A surface that mixes charged and nonpolar side chains poses a chemical problem: a binder must cover the greasy parts without stranding charges away from water. The site here, on an HTH dtxR-type domain-containing protein from Eubacteriales, spreads such a mixture over helices and a short loop. The binder is a nanobody, and both chains are numbered sequentially rather than by an antibody scheme. All structures and binding outcomes are computed, and none has been measured.

Target: MELGKSKEDYLKAILILQKKIGNVHSVNVAEYMSVSKASVSVAVKQLRNKGYLVVDESGNLCFSQKGQKLASQVYERYDFLTKLFCQFGVPVEIARKDACLLEHDISNESFERLKCVFA

Starting nanobody: QVKLQESGGGLVQPGGSLRLSCASSVPLSSFLYMGWYRQAPGKQRELVAGISLNGITSYADSVKGRFTISRDDAKNTVFLQMNSLTTEDTAVYYCNAADLLDPSIYEYWGQGTQVTVSS

Modelled complex:
Amino acid sequence: MELGKSKEDYLKAILILQKKIGNVHSVNVAEYMSVSKASVSVAVKQLRNKGYLVVDESGNLCFSQKGQKLASQVYERYDFLTKLFCQFGVPVEIARKDACLLEHDISNESFERLKCVFA
Amino acid sequence: QVKLQESGGGLVQPGGSLRLSCASSVPLSSFLYMGWYRQAPGKQRELVAGISLNGITSYADSVKGRFTISRDDAKNTVFLQMNSLTTEDTAVYYCNAADLLDPSIYEYWGQGTQVTVSS
């Protein structure tokens, strides 16, 4: 629930929102992930305490160096798996959903082999 | 700015045929996946048919054998040929495309074209 996967989903969501809208606030995360503001507040506090996020003077969610690295790693898996499924003819909406499910569970060995064959 | 424009909708009798077109303002090679969705009043949008960049097609069970998706790269256009139409096919039909480079984030939608199957 809170172990790794949940926190990684928040980091990925923040990264995606930064790409889409630039300046990201907790309300944007709540809307994007379809979760309560309270849940986002708890998750953001935890990610700040663990050194993954900072909140600037304007309330923007920003990555630390550690946070950027982890968010980028999760995003790479998500993006690659989405592209792979689409190449096989999986509709993009399903491809994104399935990529999101697989990105946390697939071993690095399997992921790297997929990249070698299909990249 | 990527723009998708649907055409070809209209009123048709049960058993009839229509061909929908989706014209893109950019080459179709800009997209990893393109698809047709439909939404009837009060219902959720549903996937009807899709085609990947490498030409692999997929269809919803409700339309298999009756609908055919195709692409014409020279015309920057994707088509949906709809045969043996029933009243259950009445909906607004939307063209959708997933970005080639960031398909996990960016997608594009047309404004929709109305298809009405009525006696």

In the starting model, the binder's CDR3 lies against the target's helices, from I16, K19 and K20 to the stretch between Y75 and K83, and reaches R96. CDR1, CDR2 and the framework meet the region from K83 to P91. Each trial makes swaps in the binder and is compared with the current lead, initially this starting design.

D102→E + S104→T seems to help predicted binding. In CDR3, D102 hydrogen-bonds to the target's Y75 but sits near the like charge of D79, whereas the longer E102 forms a salt bridge with the target's K19. T104 keeps serine's contacts with Y75, Y78 and T82 but drops its hydrogen bond to D79. Elsewhere, framework Y37 gains a hydrogen bond to the target's E93, and binder I105 leaves K20. Better charge pairing may contribute, though neither swap is isolated. Both are carried forward.

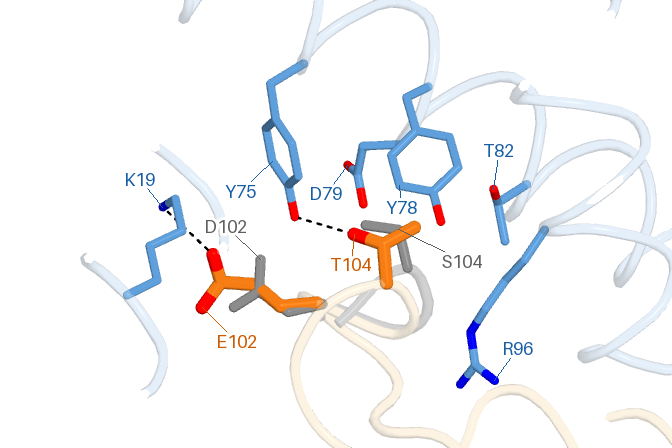
D102→E + S104→T near target K19, Y75, Y78, D79 and T82, with old side chains in gray, new ones in orange and target residues in blue. Each close-up shows one of several predicted models, with close polar atoms joined by dashes; the text goes by what most predictions agree on, which may be fewer bonds.

For L32→Y, the prediction is much worse binding. This CDR1 leucine rests against the target's K83 and C86, and with tyrosine the model finds no reliable placement for the binder. The larger, stiffer side chain may not fit.

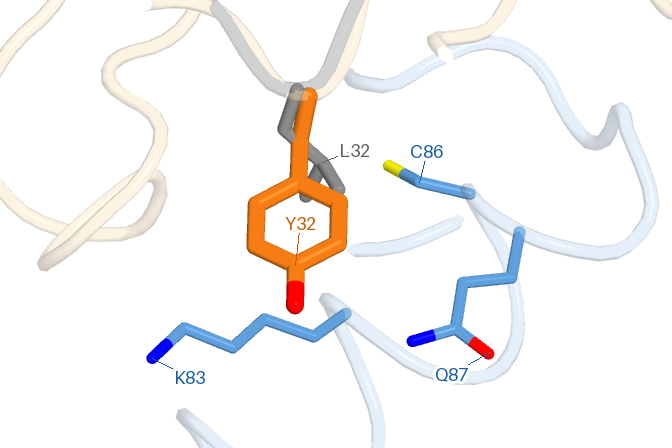
L32→Y beside target K83, C86 and Q87.

Predicted binding for S52→E + N54→H is far weaker than for the current lead. In CDR2, S52 grazes the target's C86 and N54 hydrogen-bonds to the backbone of Q87. The variant has no dependable docked structure, so added bulk, added charge and loss of that bond all remain possible causes.

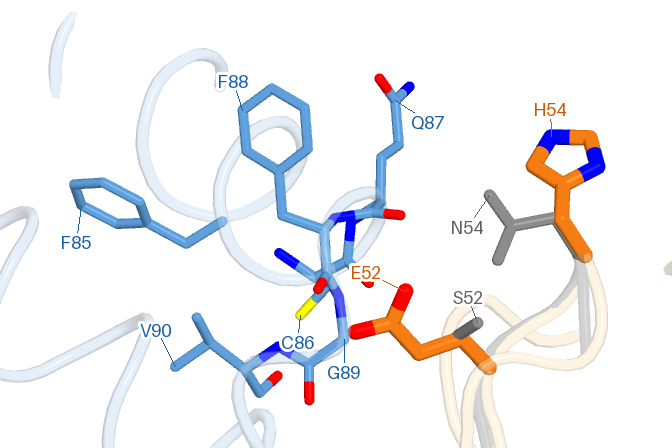
S52→E + N54→H laid onto the earlier design's pose, near target C86, Q87, F88 and G89.

In this binder, T104→L greatly boosts predicted binding. Leucine gives up the hydrogen bond to the target's Y75 but nestles among Y75, Y78, D79, T82 and R96. Aromatic rings and the carbon portions of polar side chains can form a nonpolar seat, which leucine probably fills better than threonine. The gain comes even though binder E102 loses its K19 salt bridge and moves near D79, hydrogen-bonding to Y75. Binder Y33 also picks up C86. This variant becomes the current lead.

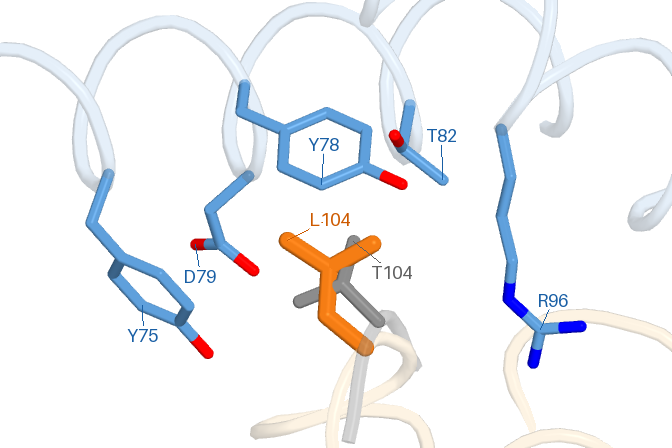
T104→L among target Y75, Y78, D79, T82 and R96.

The Y33→N variant is predicted to be an impaired binder. The CDR1 tyrosine spans the target's C86, G89, V90, P91 and V92. Asparagine keeps C86 and hydrogen-bonds to the V90 backbone, and the Y37 bond to target E93 returns. These polar gains apparently cannot replace a broad ring over a largely nonpolar loop.

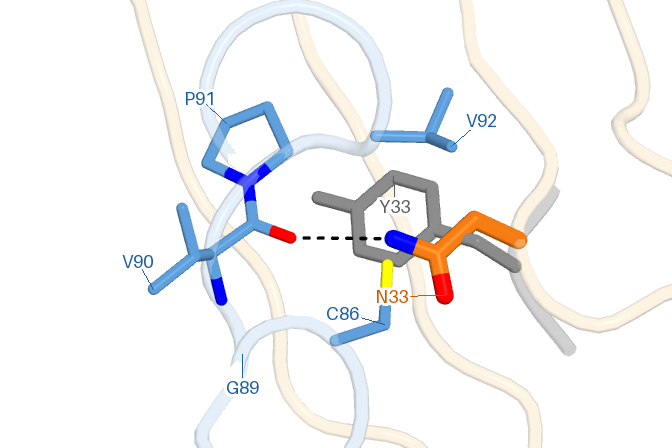
Y33→N beside target C86 and G89 to V92.

Y33→G seems to hurt binding in the model. Without a side chain, the position only brushes the target's V92. Binder Y37 again bonds to E93, but the loss of ring coverage seems to matter more.

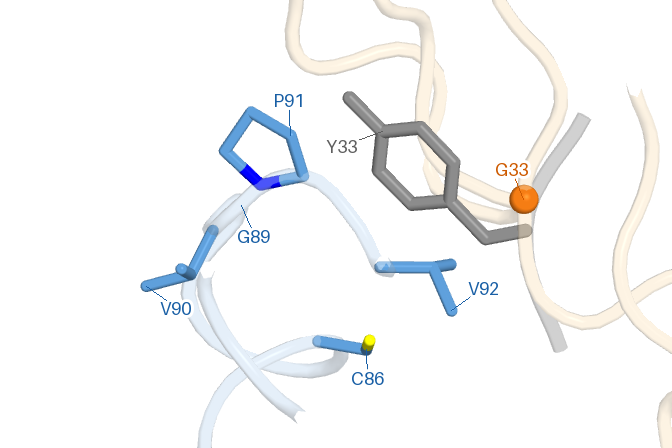
Y33→G beside target C86 and G89 to V92.

For L32→G, worse binding is expected. Glycine loses the target's K83 and scarcely reaches C86. Binder N54 and E102 also lose their hydrogen bonds, despite some new CDR3 contact with T82 and R96 and relief from the charge of D79. Taken with the tyrosine result, this suggests that position 32 needs a side chain of about leucine's size.

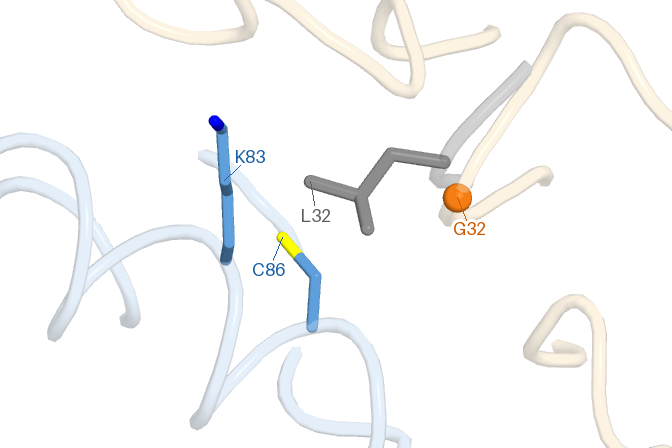
L32→G beside target K83 and C86.

Predicted binding for L104→K + I105→R falls far below that of the current lead. L104 fills its helical seat, while I105 lies against the target's I16, K19 and Y75. With both replaced, no convincing complex emerges. Positive charges may be unwelcome near the target's K19 and R96, and nonpolar contact is probably lost, but the swaps cannot be separated.

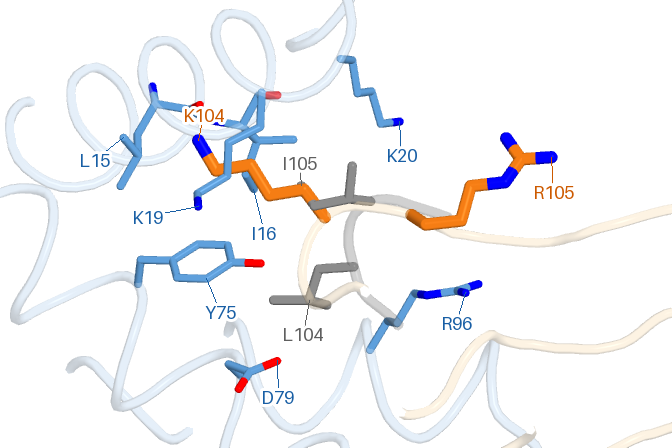
L104→K + I105→R laid onto the earlier design's pose, near target I16, K19, K20, Y75, D79 and R96.

In the model, L100→S sharply reduces binding. This CDR3 leucine makes only glancing contact with the target's K83, yet the serine variant cannot be docked with confidence. The contacts do not explain so large an effect, and the leucine may instead support the shape of its own loop.

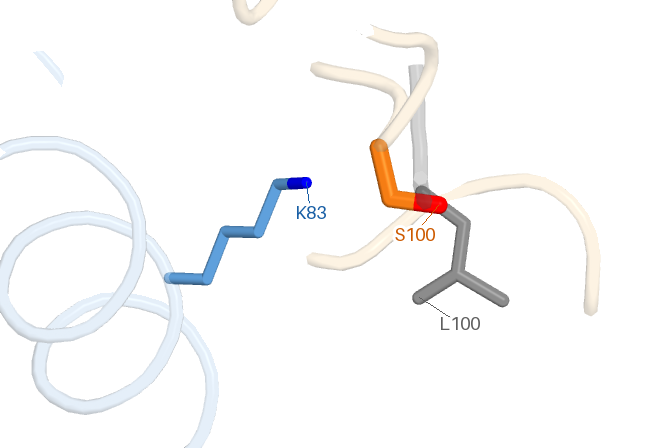
L100→S near target K83.

The Y33→V variant is predicted to be a severely impaired binder. Valine retains the target's C86 and V92 but loses G89, V90 and P91, so nonpolar character alone seems insufficient without the ring's reach. The contacts do not show why the loss is larger than with glycine.

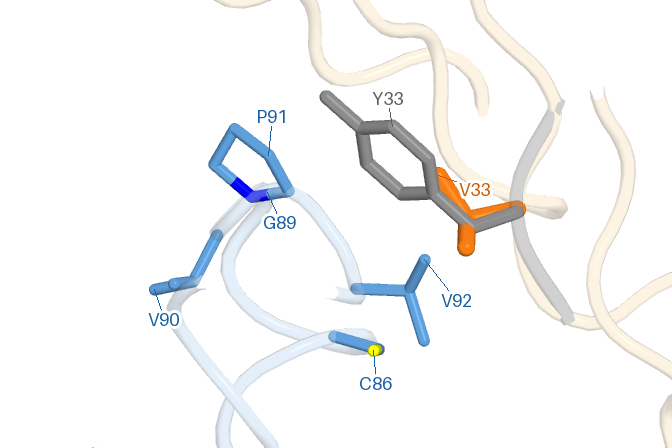
Y33→V beside target C86 and G89 to V92.

L100→V seems binding-neutral in the prediction. Like leucine, valine just skims the target's K83, and binder Y37 regains its bond to E93. Tolerance of valine but not serine suggests that nonpolar character matters more here than exact length. The current lead keeps L100.

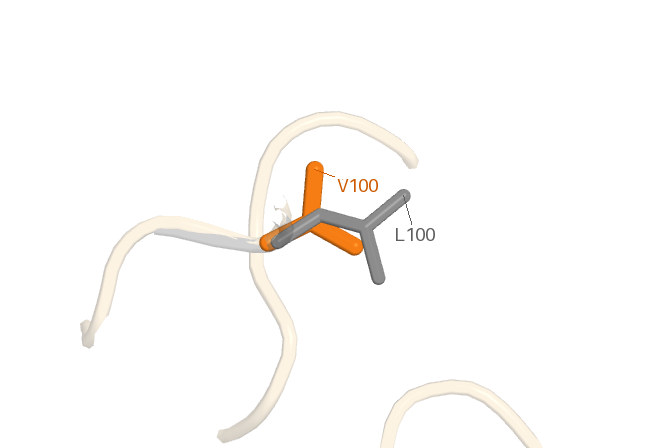
L100→V, with no target residue close enough to be drawn.

For I105→Y, much worse binding is expected. Isoleucine fits against the target's I16, K19 and Y75, whereas tyrosine leaves the binding mode unresolved. A long, flat side chain may be the wrong shape for this space.

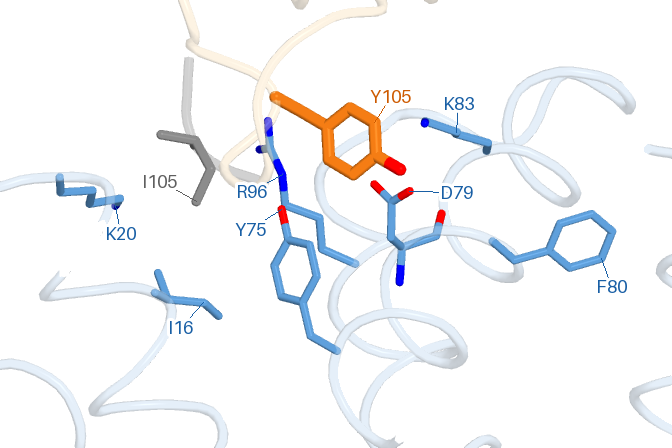
I105→Y laid onto the earlier design's pose, near target I16, K20, Y75 and D79.

Computed binding for I105→M is far weaker than for the current lead. Methionine keeps the target's I16 and K19 but trades Y75 for K20. As it is also nonpolar, the result suggests that isoleucine's compact, branched shape and its contact with Y75 are what count.

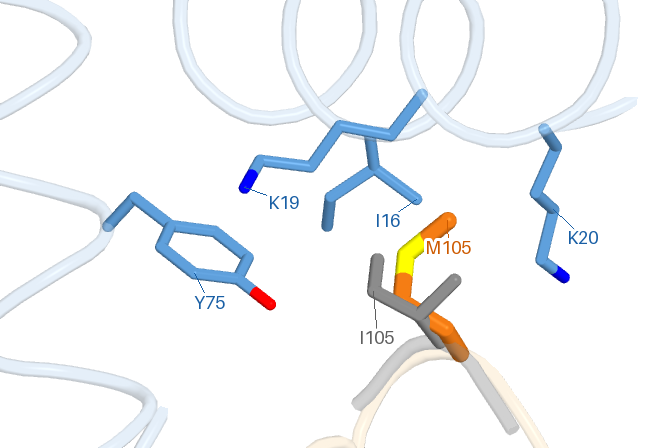
I105→M among target I16, K19, K20 and Y75.

In this binder, S58→Y + P103→W strongly reduces predicted binding. S58 in CDR2 lies at the fringe of the target's G89 and P91. P103 in CDR3 rests on K83 and hydrogen-bonds to R96 through its backbone. The variant yields no trustworthy pose, and this trial alone cannot assign the loss to either swap.

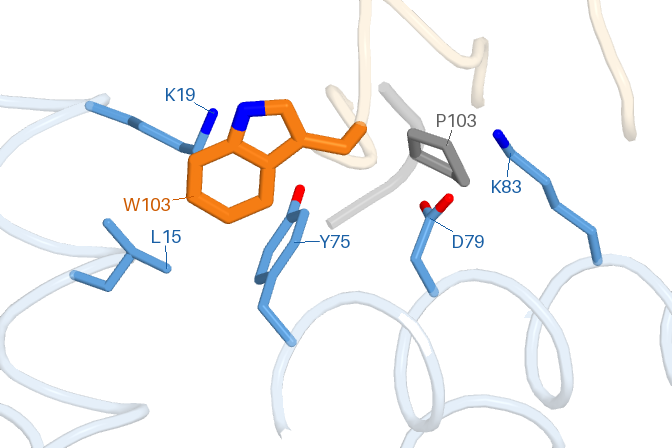
The P103→W swap laid onto the earlier design's pose, near target K19, Y75, D79 and K83.

The S58→Y variant is predicted to be an improved binder. Tyrosine settles against the target's P91, which serine hardly reaches, and aromatic rings generally pair well with proline. Binder Y37 regains its bond to E93, while Y33 lets go of C86 and V90. The preceding loss therefore points to P103→W, perhaps through added bulk or loss of proline's backbone restraint. S58→Y joins the current lead.

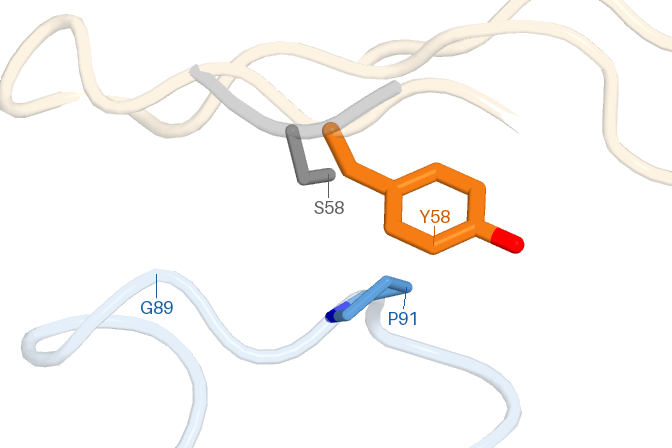
S58→Y beside target G89 and P91.

L104→S seems to hurt predicted binding badly. Of leucine's partners on the target, serine keeps only Y78, and it does not recover the hydrogen bonds it makes in the starting design. Binder I56 also loses the target's F88. E102 moves away from D79 and regains the K19 salt bridge, but this apparently cannot offset an emptied seat.

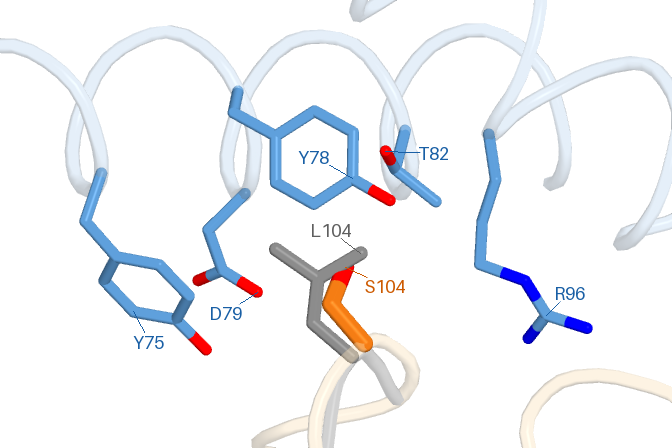
L104→S among target Y75, Y78, D79, T82 and R96.

The best design overall carries S58→Y + D102→E + S104→L relative to the start. It is predicted to bind far better, with a confidently modelled interface.

Final nanobody: QVKLQESGGGLVQPGGSLRLSCASSVPLSSFLYMGWYRQAPGKQRELVAGISLNGITYYADSVKGRFTISRDDAKNTVFLQMNSLTTEDTAVYYCNAADLLEPLIYEYWGQGTQVTVSS

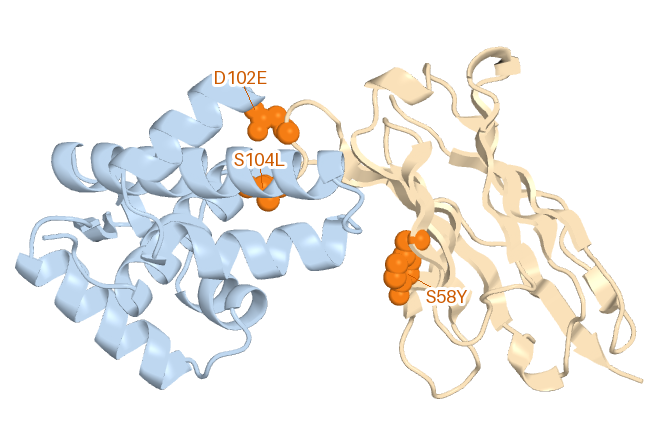
The final complex, with the target in pale blue, the binder in pale orange and side chains that differ from the start as orange spheres.

For this target, the predictions favor well-fitted nonpolar contact in two regions. On the helices, they favor leucine at binder position 104, among the target's Y75, Y78, D79, T82 and R96, and isoleucine at 105, against I16, K19 and Y75. At the loop around the target's P91, they favor tyrosines at binder positions 33 and 58. The binder's L32 and P103 are best kept, along with leucine or valine at 100.

Polar links from the binder's Y37, N54, E102 and E107 to the target's E93, Q87, Y75 and R96, respectively, complete the modelled interface, though their individual worth is untested. The predictions argue against shrinking the side chains at 32, 33 or 104, placing large aromatics at 32, 103 or 105, and using serine at 100 or methionine at 105. They also disfavor paired positive charges at 104 and 105, and glutamate with histidine at 52 and 54. In these trials, a new hydrogen bond or salt bridge does not make up for lost nonpolar coverage at 33 or 104.